Tuning a minibinder against a DUF86 domain-containing protein

The surface this binder covers on its target, a DUF86 domain-containing protein, consists of neighbouring helices and a short strand, with aromatic and aliphatic side chains set among polar and charged ones. The 65-residue minibinder meets it mainly through its third helix and a strand near its C-terminus. All structures and outcomes here are computed rather than measured, and real binding may differ.

Target sequence: MEEGLIKITPNKEKAKSILKMVENTLDMIRIIDVSKFSSNITKEYYEIIRELISIVLLLDGYKTIGEGAHKKLIEYLESNYNQFGNYEILLIDDLRKIRNKIAYDGFFVKEEYIQRNLEDIQKIISKLKEIISKRIYKLD

Starting binder sequence: NGFTPEFLKELRKKMSKYNDDEQAIELLIESVEEAIANGEDPAEAADKAVAKAKIQGNRQFVEEQ

Co-folded model of the target and the binder:
């Protein structure tokens, strides 16, 4: 058993519930002024991606725990889902690092970060949602 | 090999869209040349370098207060 990755029972109803919360958060972001709240929005996009990856693991029967749990989620995604290219993995990891800088070091993120990266962030989210939707609504 | 003047010109063009640090771009180009010399597919090596240029370019938008 690998450190920080534990086996759990897959749960489609829990996955559906968490996915609905993620979609509500995306709706919220859509109405927020990005020029004023660019750092907050960047954090929220990372948290959305992290939560979606957590759902993918939940459906696969896993959960990450302990130190480095967020990085383990990204490593799991890279190792087990080949539809995510090298750039997409690097971007998710960049978002993780930026979220830590915002949360712990007082950094702020300019609107230009979002303008530059939004299309790719949205593609990542769309791919994750597609994986999850196939597992929840497709019968295997 | 696949490290031709035309390949190099296109690689620089792609990276410059995302990163205006010429020295960083030259270092990435050197790493592509090395990867190709070691047998890596030129298109794959270029894609990795462009990805790195994009990520490096992001750092100009993240500031310590």
């Amino acid at each position: 058993m690998e450190e920080g990755l534990i086996k759990i029972t897959p749960n489609k109803e829990k996955a559906k519930s968490i996915l609905k919360m993620v979609e509500n958060t995306l709706d919220m972001i859509r109405i927020i002024d990005v020029s004023k709240f660019s750092s907050n929005i960047t954090k929220e996009y990372y948290e959305i991606i992290r939560e979606l990856i957590s759902i993918v693991l939940l459906l696969d029967g896993y959960k990450t725990i302990g130190e480095g749990a967020h990085k383990k989620l990204i490593e799991y995604l890279e190792s087990n889902y080949n539809q995510f290219g090298n750039y997409e993995i690097l971007l998710i990891d960049d978002l993780r690092k930026i979220r830590n800088k915002i949360a712990y070091d007082g950094f702020f993120v300019k609107e230009e970060y979002i303008q530059r990266n939004l299309e790719d962030i949205q593609k990542i989210i769309s791919k994750l949602k597609e994986i999850i939707s196939k597992r929840i609504y497709k019968l295997d | 090999n696949g490290f031709t003047p035309e390949f190099l010109k296109e690689l620089r063009k792609k990276m410059s869209k995302y990163n205006d640090d010429e020295q960083a771009i030259e270092l990435l180009i050197e790493s592509v040349e090395e990867a190709i010399a070691n047998g890596e597919d030129p298109a794959e090596a270029a894609d990795k370098a462009v990805a790195k240029a994009k990520i490096q370019g992001n750092r100009q938008f993240v500031e310590e207060q």

Substitutions are always in the binder. Each design is made from, and compared with, the parent sequence, meaning the best design so far.

Does the E63R design lose or gain affinity relative to the starting sequence?

Prediction: Neither gain nor loss. Binder E63 forms a salt bridge with target K110, which arginine replaces with a nearby like charge. Both residues make a backbone hydrogen bond to target F108, suggesting that strand pairing matters more here than charge. The parent keeps E63.

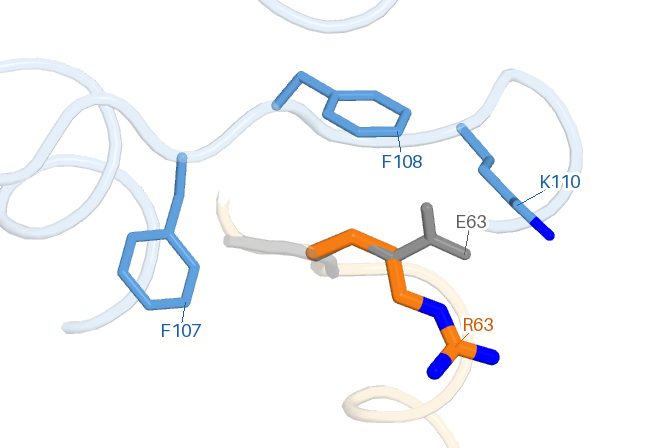
E63R beside target F107, F108 and K110, with the old side chain gray, the new one orange and target residues blue. In every panel, a dashed line is a polar contact in that particular model; the text follows the consensus of the predictions, so the two can differ.

Would you keep I25K or drop it?

Prediction: Keep it; modelled binding improves, and this becomes the parent sequence. Position 25, in the binder's second helix, has no steady target contact before or after. Elsewhere, binder R59 comes to rest against target I98, while binder G57 loses its backbone hydrogen bond to target R116. These shifts do not clearly explain the gain.

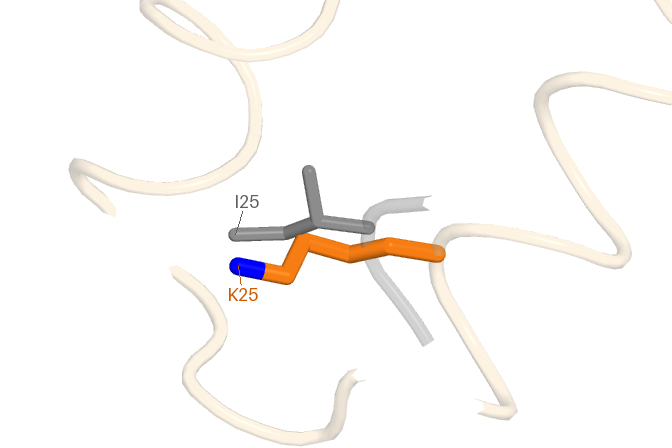
I25K, with no target residue near enough to be drawn.

Will the target be bound less tightly after N58Y?

Prediction: No, it should be bound about equally tightly. In the binder's third helix, N58 hydrogen-bonds to target Y87 and N117 and touches Y113. Tyrosine gives up those bonds but lies against target Y113, R116 and N117, and binder E44 gains a hydrogen bond to target N86. Broader packing may offset the lost polar contacts. The parent is unchanged.

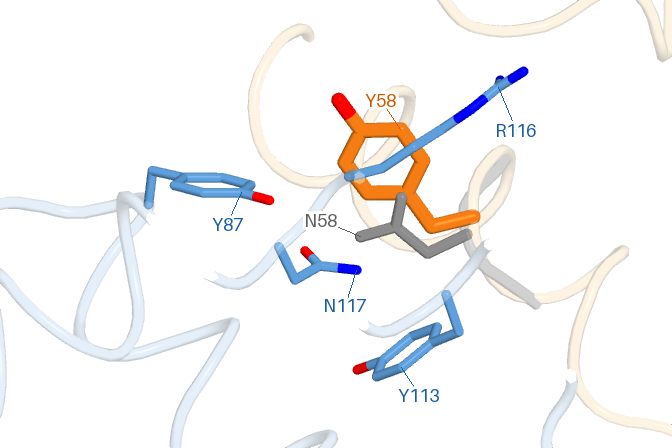
N58Y among target Y87, Y113, R116 and N117.

Is the combination of I55W, F61Y and V62Q affinity-enhancing, affinity-reducing or affinity-neutral?

Prediction: Strongly affinity-reducing, so it is dropped. In the parent, binder I55 sits against target Y87, L90, L91 and D94, binder F61 against target K110, E112, Y113 and R116, and binder V62 against target I98, V109 and Y113. The new design cannot be placed reliably on the target. Bulk at 55 or polarity at 62 could disrupt hydrophobic packing, but neither is tested alone.

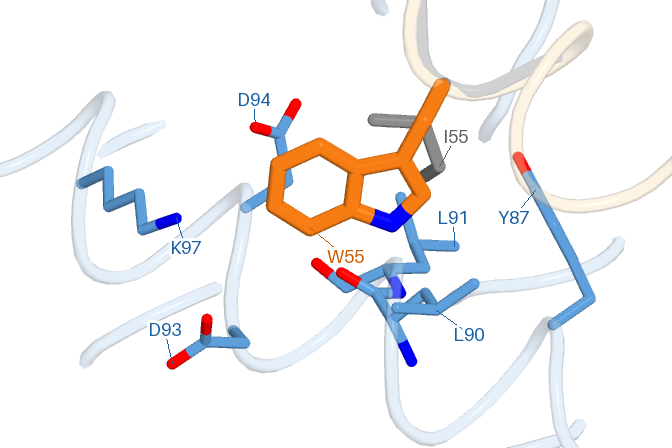
I55W laid onto the earlier design's pose, near target Y87, L90, L91 and D94.

What happens to binding with R59Q?

Prediction: It likely stays put, and R59 remains. This third-helix arginine forms a salt bridge with target D94 and touches I98, but lies near the like-charged K101. Glutamine simply hydrogen-bonds to D94. Binder N58 also gains a hydrogen bond to D94, binder K54 and G57 gain backbone hydrogen bonds to target R116, and K54 loses its salt bridge to target D120. These trades may cancel out.

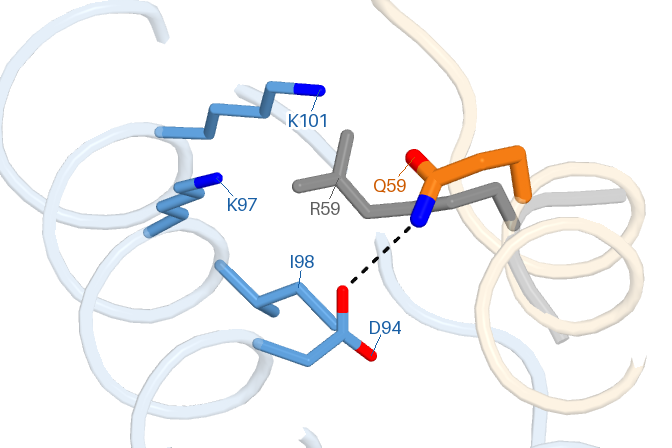
R59Q beside target D94, K97, I98 and K101.

Should I expect F61Y alone to leave binding intact, or change it?

Prediction: Expect it to stay intact. Tyrosine preserves the backbone hydrogen bond to target K110 and the packing against K110, E112, Y113 and R116, so the site appears to accept either ring. The earlier triple substitution therefore probably suffers from I55W, V62Q or the combination. The parent retains F61.

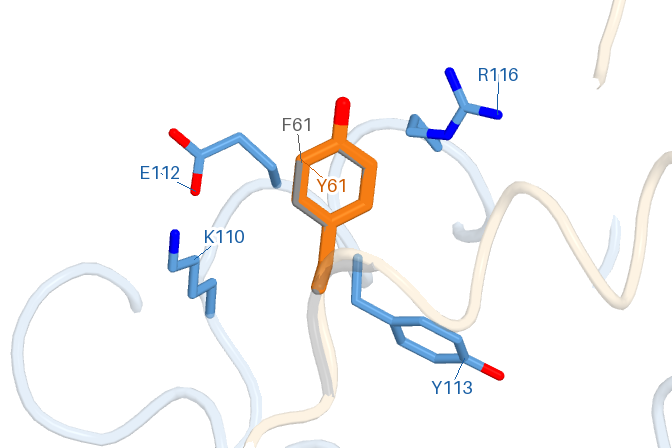
F61Y against target K110, E112, Y113 and R116.

Does N58R lose or gain affinity relative to the parent sequence?

Prediction: It gains computed affinity and is carried forward. Arginine trades the hydrogen bonds to target Y87 and N117 for packing along Y113, R116 and N117, despite sharing R116's positive charge. Binder E44 gains a hydrogen bond to target N86. Tyrosine makes much the same contacts without a benefit, so the contacts alone do not explain this one.

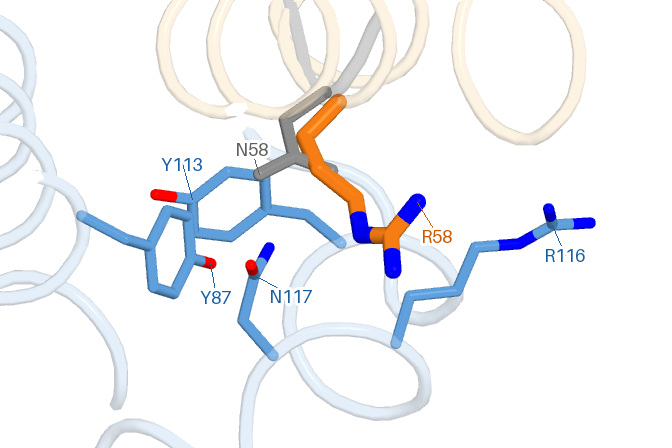
N58R among target Y87, Y113, R116 and N117.

Would you keep K48M or drop it?

Prediction: Either way; modelled binding hardly shifts, and K48 stays. This third-helix lysine rests against target N86. Methionine reaches L90 as well, and binder A51 gains contact with N86, but the extra packing seems to be worth little.

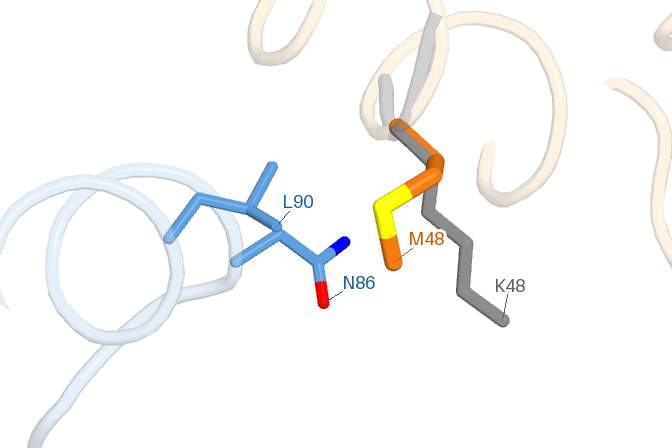
K48M beside target N86 and L90.

Will the target be bound less tightly after K54R?

Prediction: Yes, weaker binding is expected, and the design is set aside. Both residues lie against target Y87 from the third helix and form a salt bridge with D120. Arginine even adds a hydrogen bond to Y87, leaving the loss unexplained by its contacts.

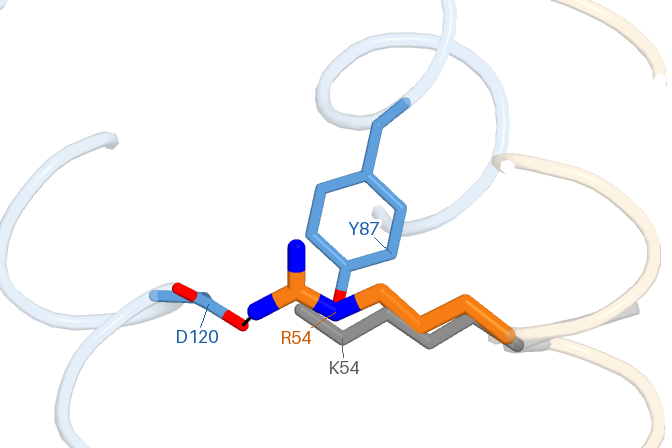
K54R beside target Y87 and D120.

How would you categorise L8A, K54R and R58N made together?

Prediction: Affinity-enhancing, and all three enter the parent sequence. Position 8, in the binder's first helix, has no steady target contact either way. R54 maintains lysine's contacts with target Y87 and D120. N58 restores the hydrogen bonds to target Y87 and N117 and removes the like charge near R116. Binder A51 gains contact with target N86, while binder R59 leaves target I98. Since K54R alone fares worse, its effect may depend on residue 58, or L8A may help indirectly; the credit cannot be assigned.

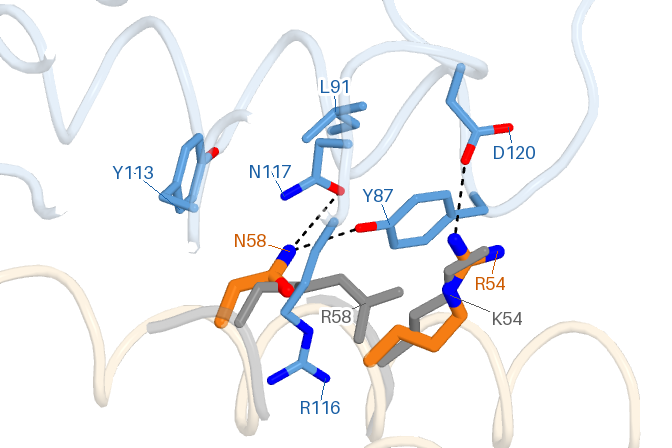
R58N and K54R among target Y87, L91, Y113, R116, N117 and D120.

What happens to binding in the K48Y design?

Prediction: It likely stays where it is. Like methionine, tyrosine keeps lysine's contact with target N86 and adds one with L90. This position appears tolerant of quite different side chains, and K48 is retained.

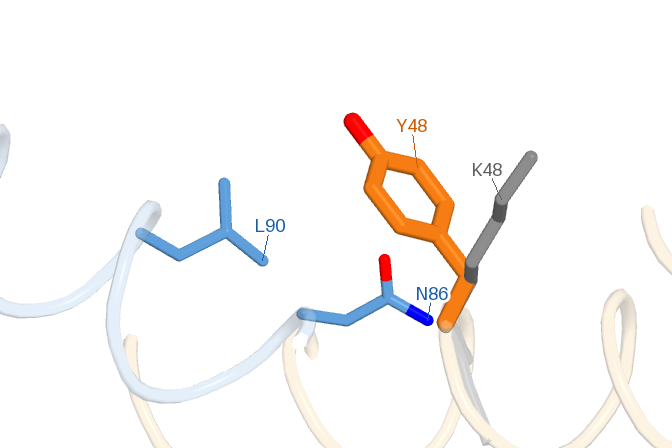
K48Y beside target N86 and L90.

Should I expect D47H to leave binding intact, or change it?

Prediction: Expect a large change for the worse, so D47 stays. This third-helix aspartate hydrogen-bonds to target N86, whereas histidine only grazes it, and binder E44 loses its own bond to N86. A compact carboxylate probably suits the asparagine's amide better than a ring does.

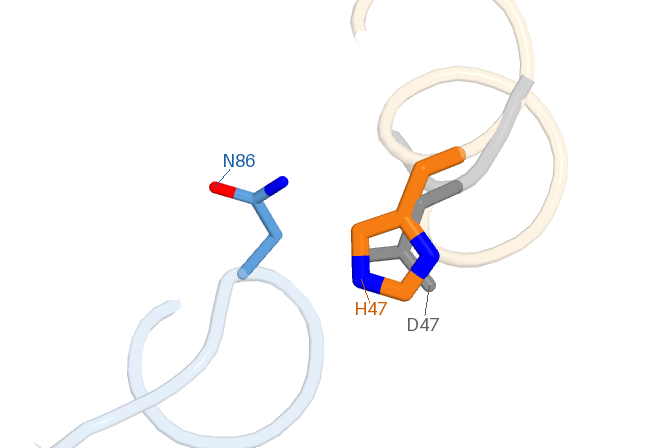
D47H beside target N86.

Is affinity lost or gained with N58G?

Prediction: Much of the computed affinity is lost, and N58 stays. Glycine cannot make asparagine's side-chain hydrogen bonds to target Y87 and N117, and it scarcely reaches Y113 and R116. Binder E44 and D47 also lose their bonds to target N86. Given that asparagine, tyrosine and arginine all serve here, the position probably needs a side chain to fill the space, and glycine may also loosen the helix.

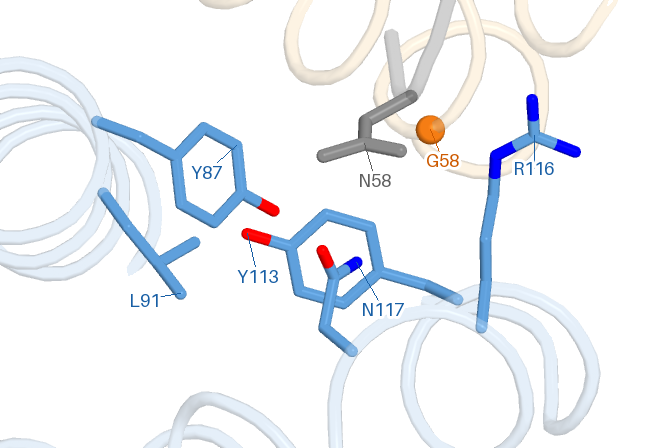
N58G among target Y87, L91, Y113, R116 and N117.

Would you keep or drop a design combining A51V, N58Q and F61V?

Prediction: Drop it; modelled binding suffers badly, and no dependable bound arrangement emerges. In the parent, binder A51 fits against target N86 and Y87, binder N58 bonds to target Y87 and N117, and binder F61 covers target Y113 and its neighbours. Crowding at 51, a longer amide at 58 or the missing ring at 61 could each contribute.

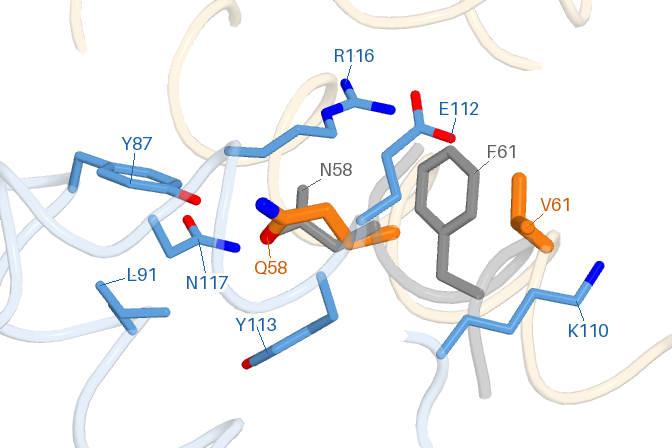
F61V and N58Q laid onto the earlier design's pose, near target Y87, K110, Y113, R116 and N117.

Will K52M make the binder hold the target less tightly?

Prediction: Yes, a looser hold is expected, so K52 remains. This third-helix lysine only brushes target L90, while methionine settles against it. The added hydrophobic contact looks favorable and does not account for the decline.

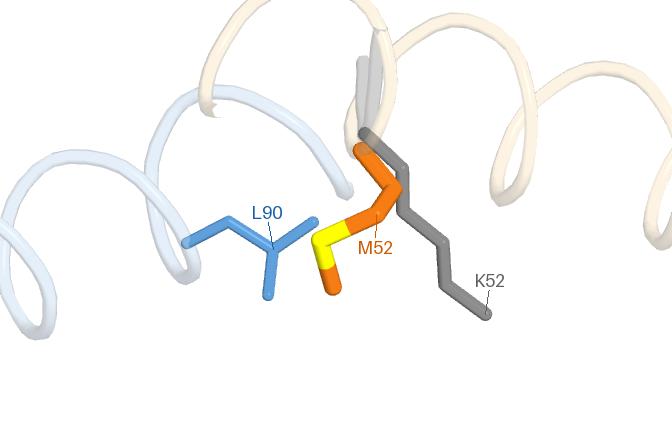
K52M beside target L90.

Is K17G affinity-enhancing, affinity-reducing or affinity-neutral?

Prediction: Affinity-neutral, and it is not carried forward. Neither residue makes lasting contact with the target from this first-helix position. Binder R59 ends up near the like-charged target K97, at no apparent cost.

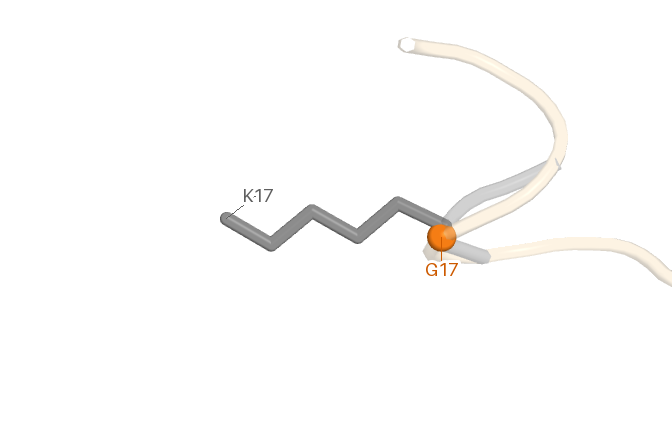
K17G, with no target residue close enough to be shown.

What happens to binding with A51L?

Prediction: It likely goes down sharply, so A51 stays. Leucine keeps alanine's contacts with target N86 and Y87 and adds L90, while binder R59 regains target I98. However, binder E44 and D47 lose their hydrogen bonds to N86, and binder K48 loses its packing there. The larger side chain probably wedges this part of the helix away from the target.

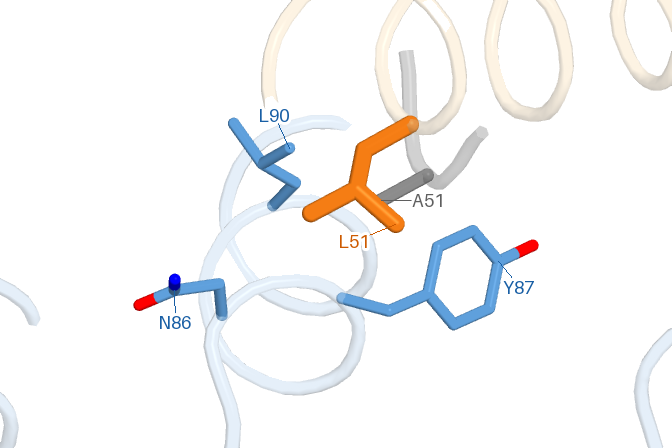
A51L against target N86, Y87 and L90.

Should I expect binding to stay intact after I55S, or to change?

Prediction: Expect a change for the worse, so I55 is retained. Isoleucine spans target Y87, L90, L91 and D94 from the third helix. Serine packs only against L90 and hydrogen-bonds to D94, which apparently does not repay the lost hydrophobic coverage.

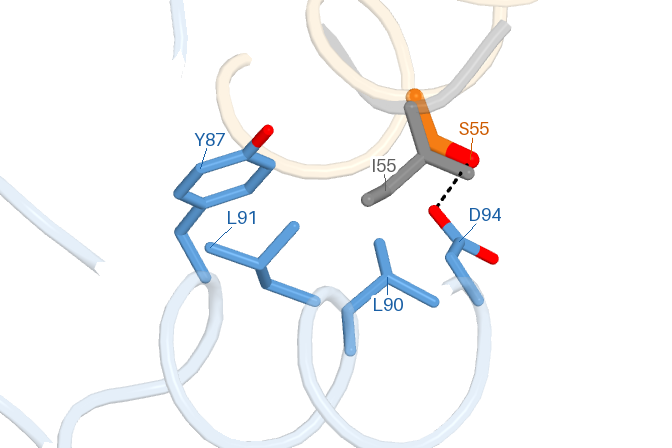
I55S against target Y87, L90, L91 and D94.

Does the F61S design lose or gain affinity?

Prediction: It loses a great deal of computed affinity and is dropped. Phenylalanine nestles among target K110, E112, Y113 and R116, with its backbone bonded to K110. With serine, the binder has no trustworthy placement, so new contacts cannot be described. Because tyrosine is tolerated, the missing aromatic ring is the likely cause.

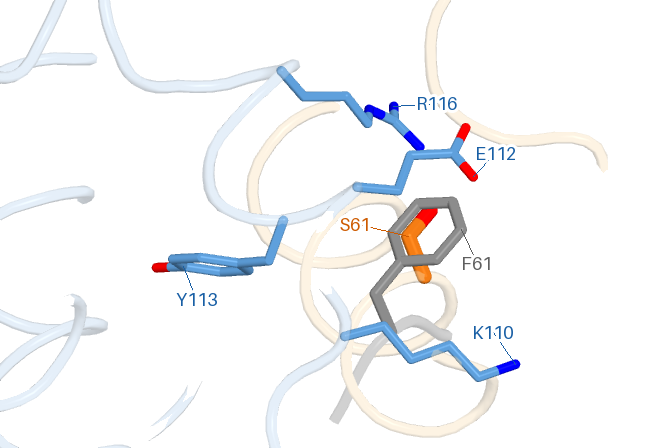
F61S laid onto the earlier design's pose, near target K110, E112, Y113 and R116.

The best design overall carries L8A, I25K and K54R, with position 58 back at its original asparagine. It is predicted to bind far better than the starting sequence, and its interface is modelled with confidence.

Final binder sequence: NGFTPEFAKELRKKMSKYNDDEQAKELLIESVEEAIANGEDPAEAADKAVAKARIQGNRQFVEEQ

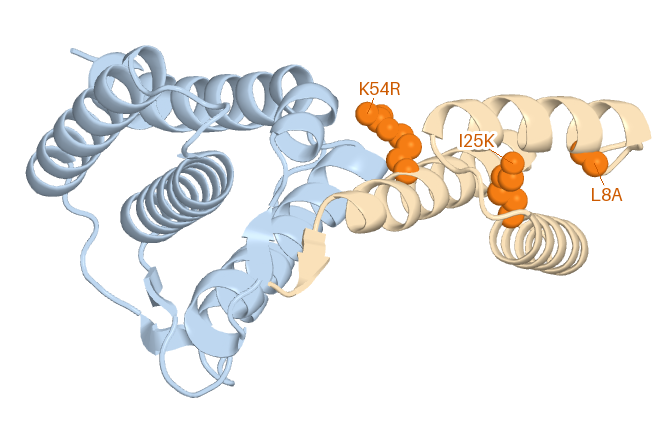
The whole final complex, with the target pale blue, the binder pale orange and side chains that differ from the start as orange spheres.

The predictions favor a binder anchored by an aromatic ring at 61, either phenylalanine or tyrosine, and a hydrophobic side chain such as isoleucine at 55, covering target Y87, L90 and L91. They favor a small residue at 51 and aspartate at 47, which preserve the hydrogen bonds to target N86. Binder position 58 needs a side chain that can hydrogen-bond or pack near target Y113 and N117. In the best model, binder R54 pairs with target D120, though arginine is not better than lysine on its own. The binder's strand sets V62 on the hydrophobic patch around target I98 and V109 and pairs its backbone with target F108.

The changes to avoid, by these predictions, are serine at binder position 55 or 61, glycine at 58, leucine at 51, histidine at 47 and methionine at 52. Binder positions 17, 48, 59 and 63 tolerate the substitutions tried. Added contact does not by itself improve predicted binding, while a substitution away from the interface, such as I25K, can.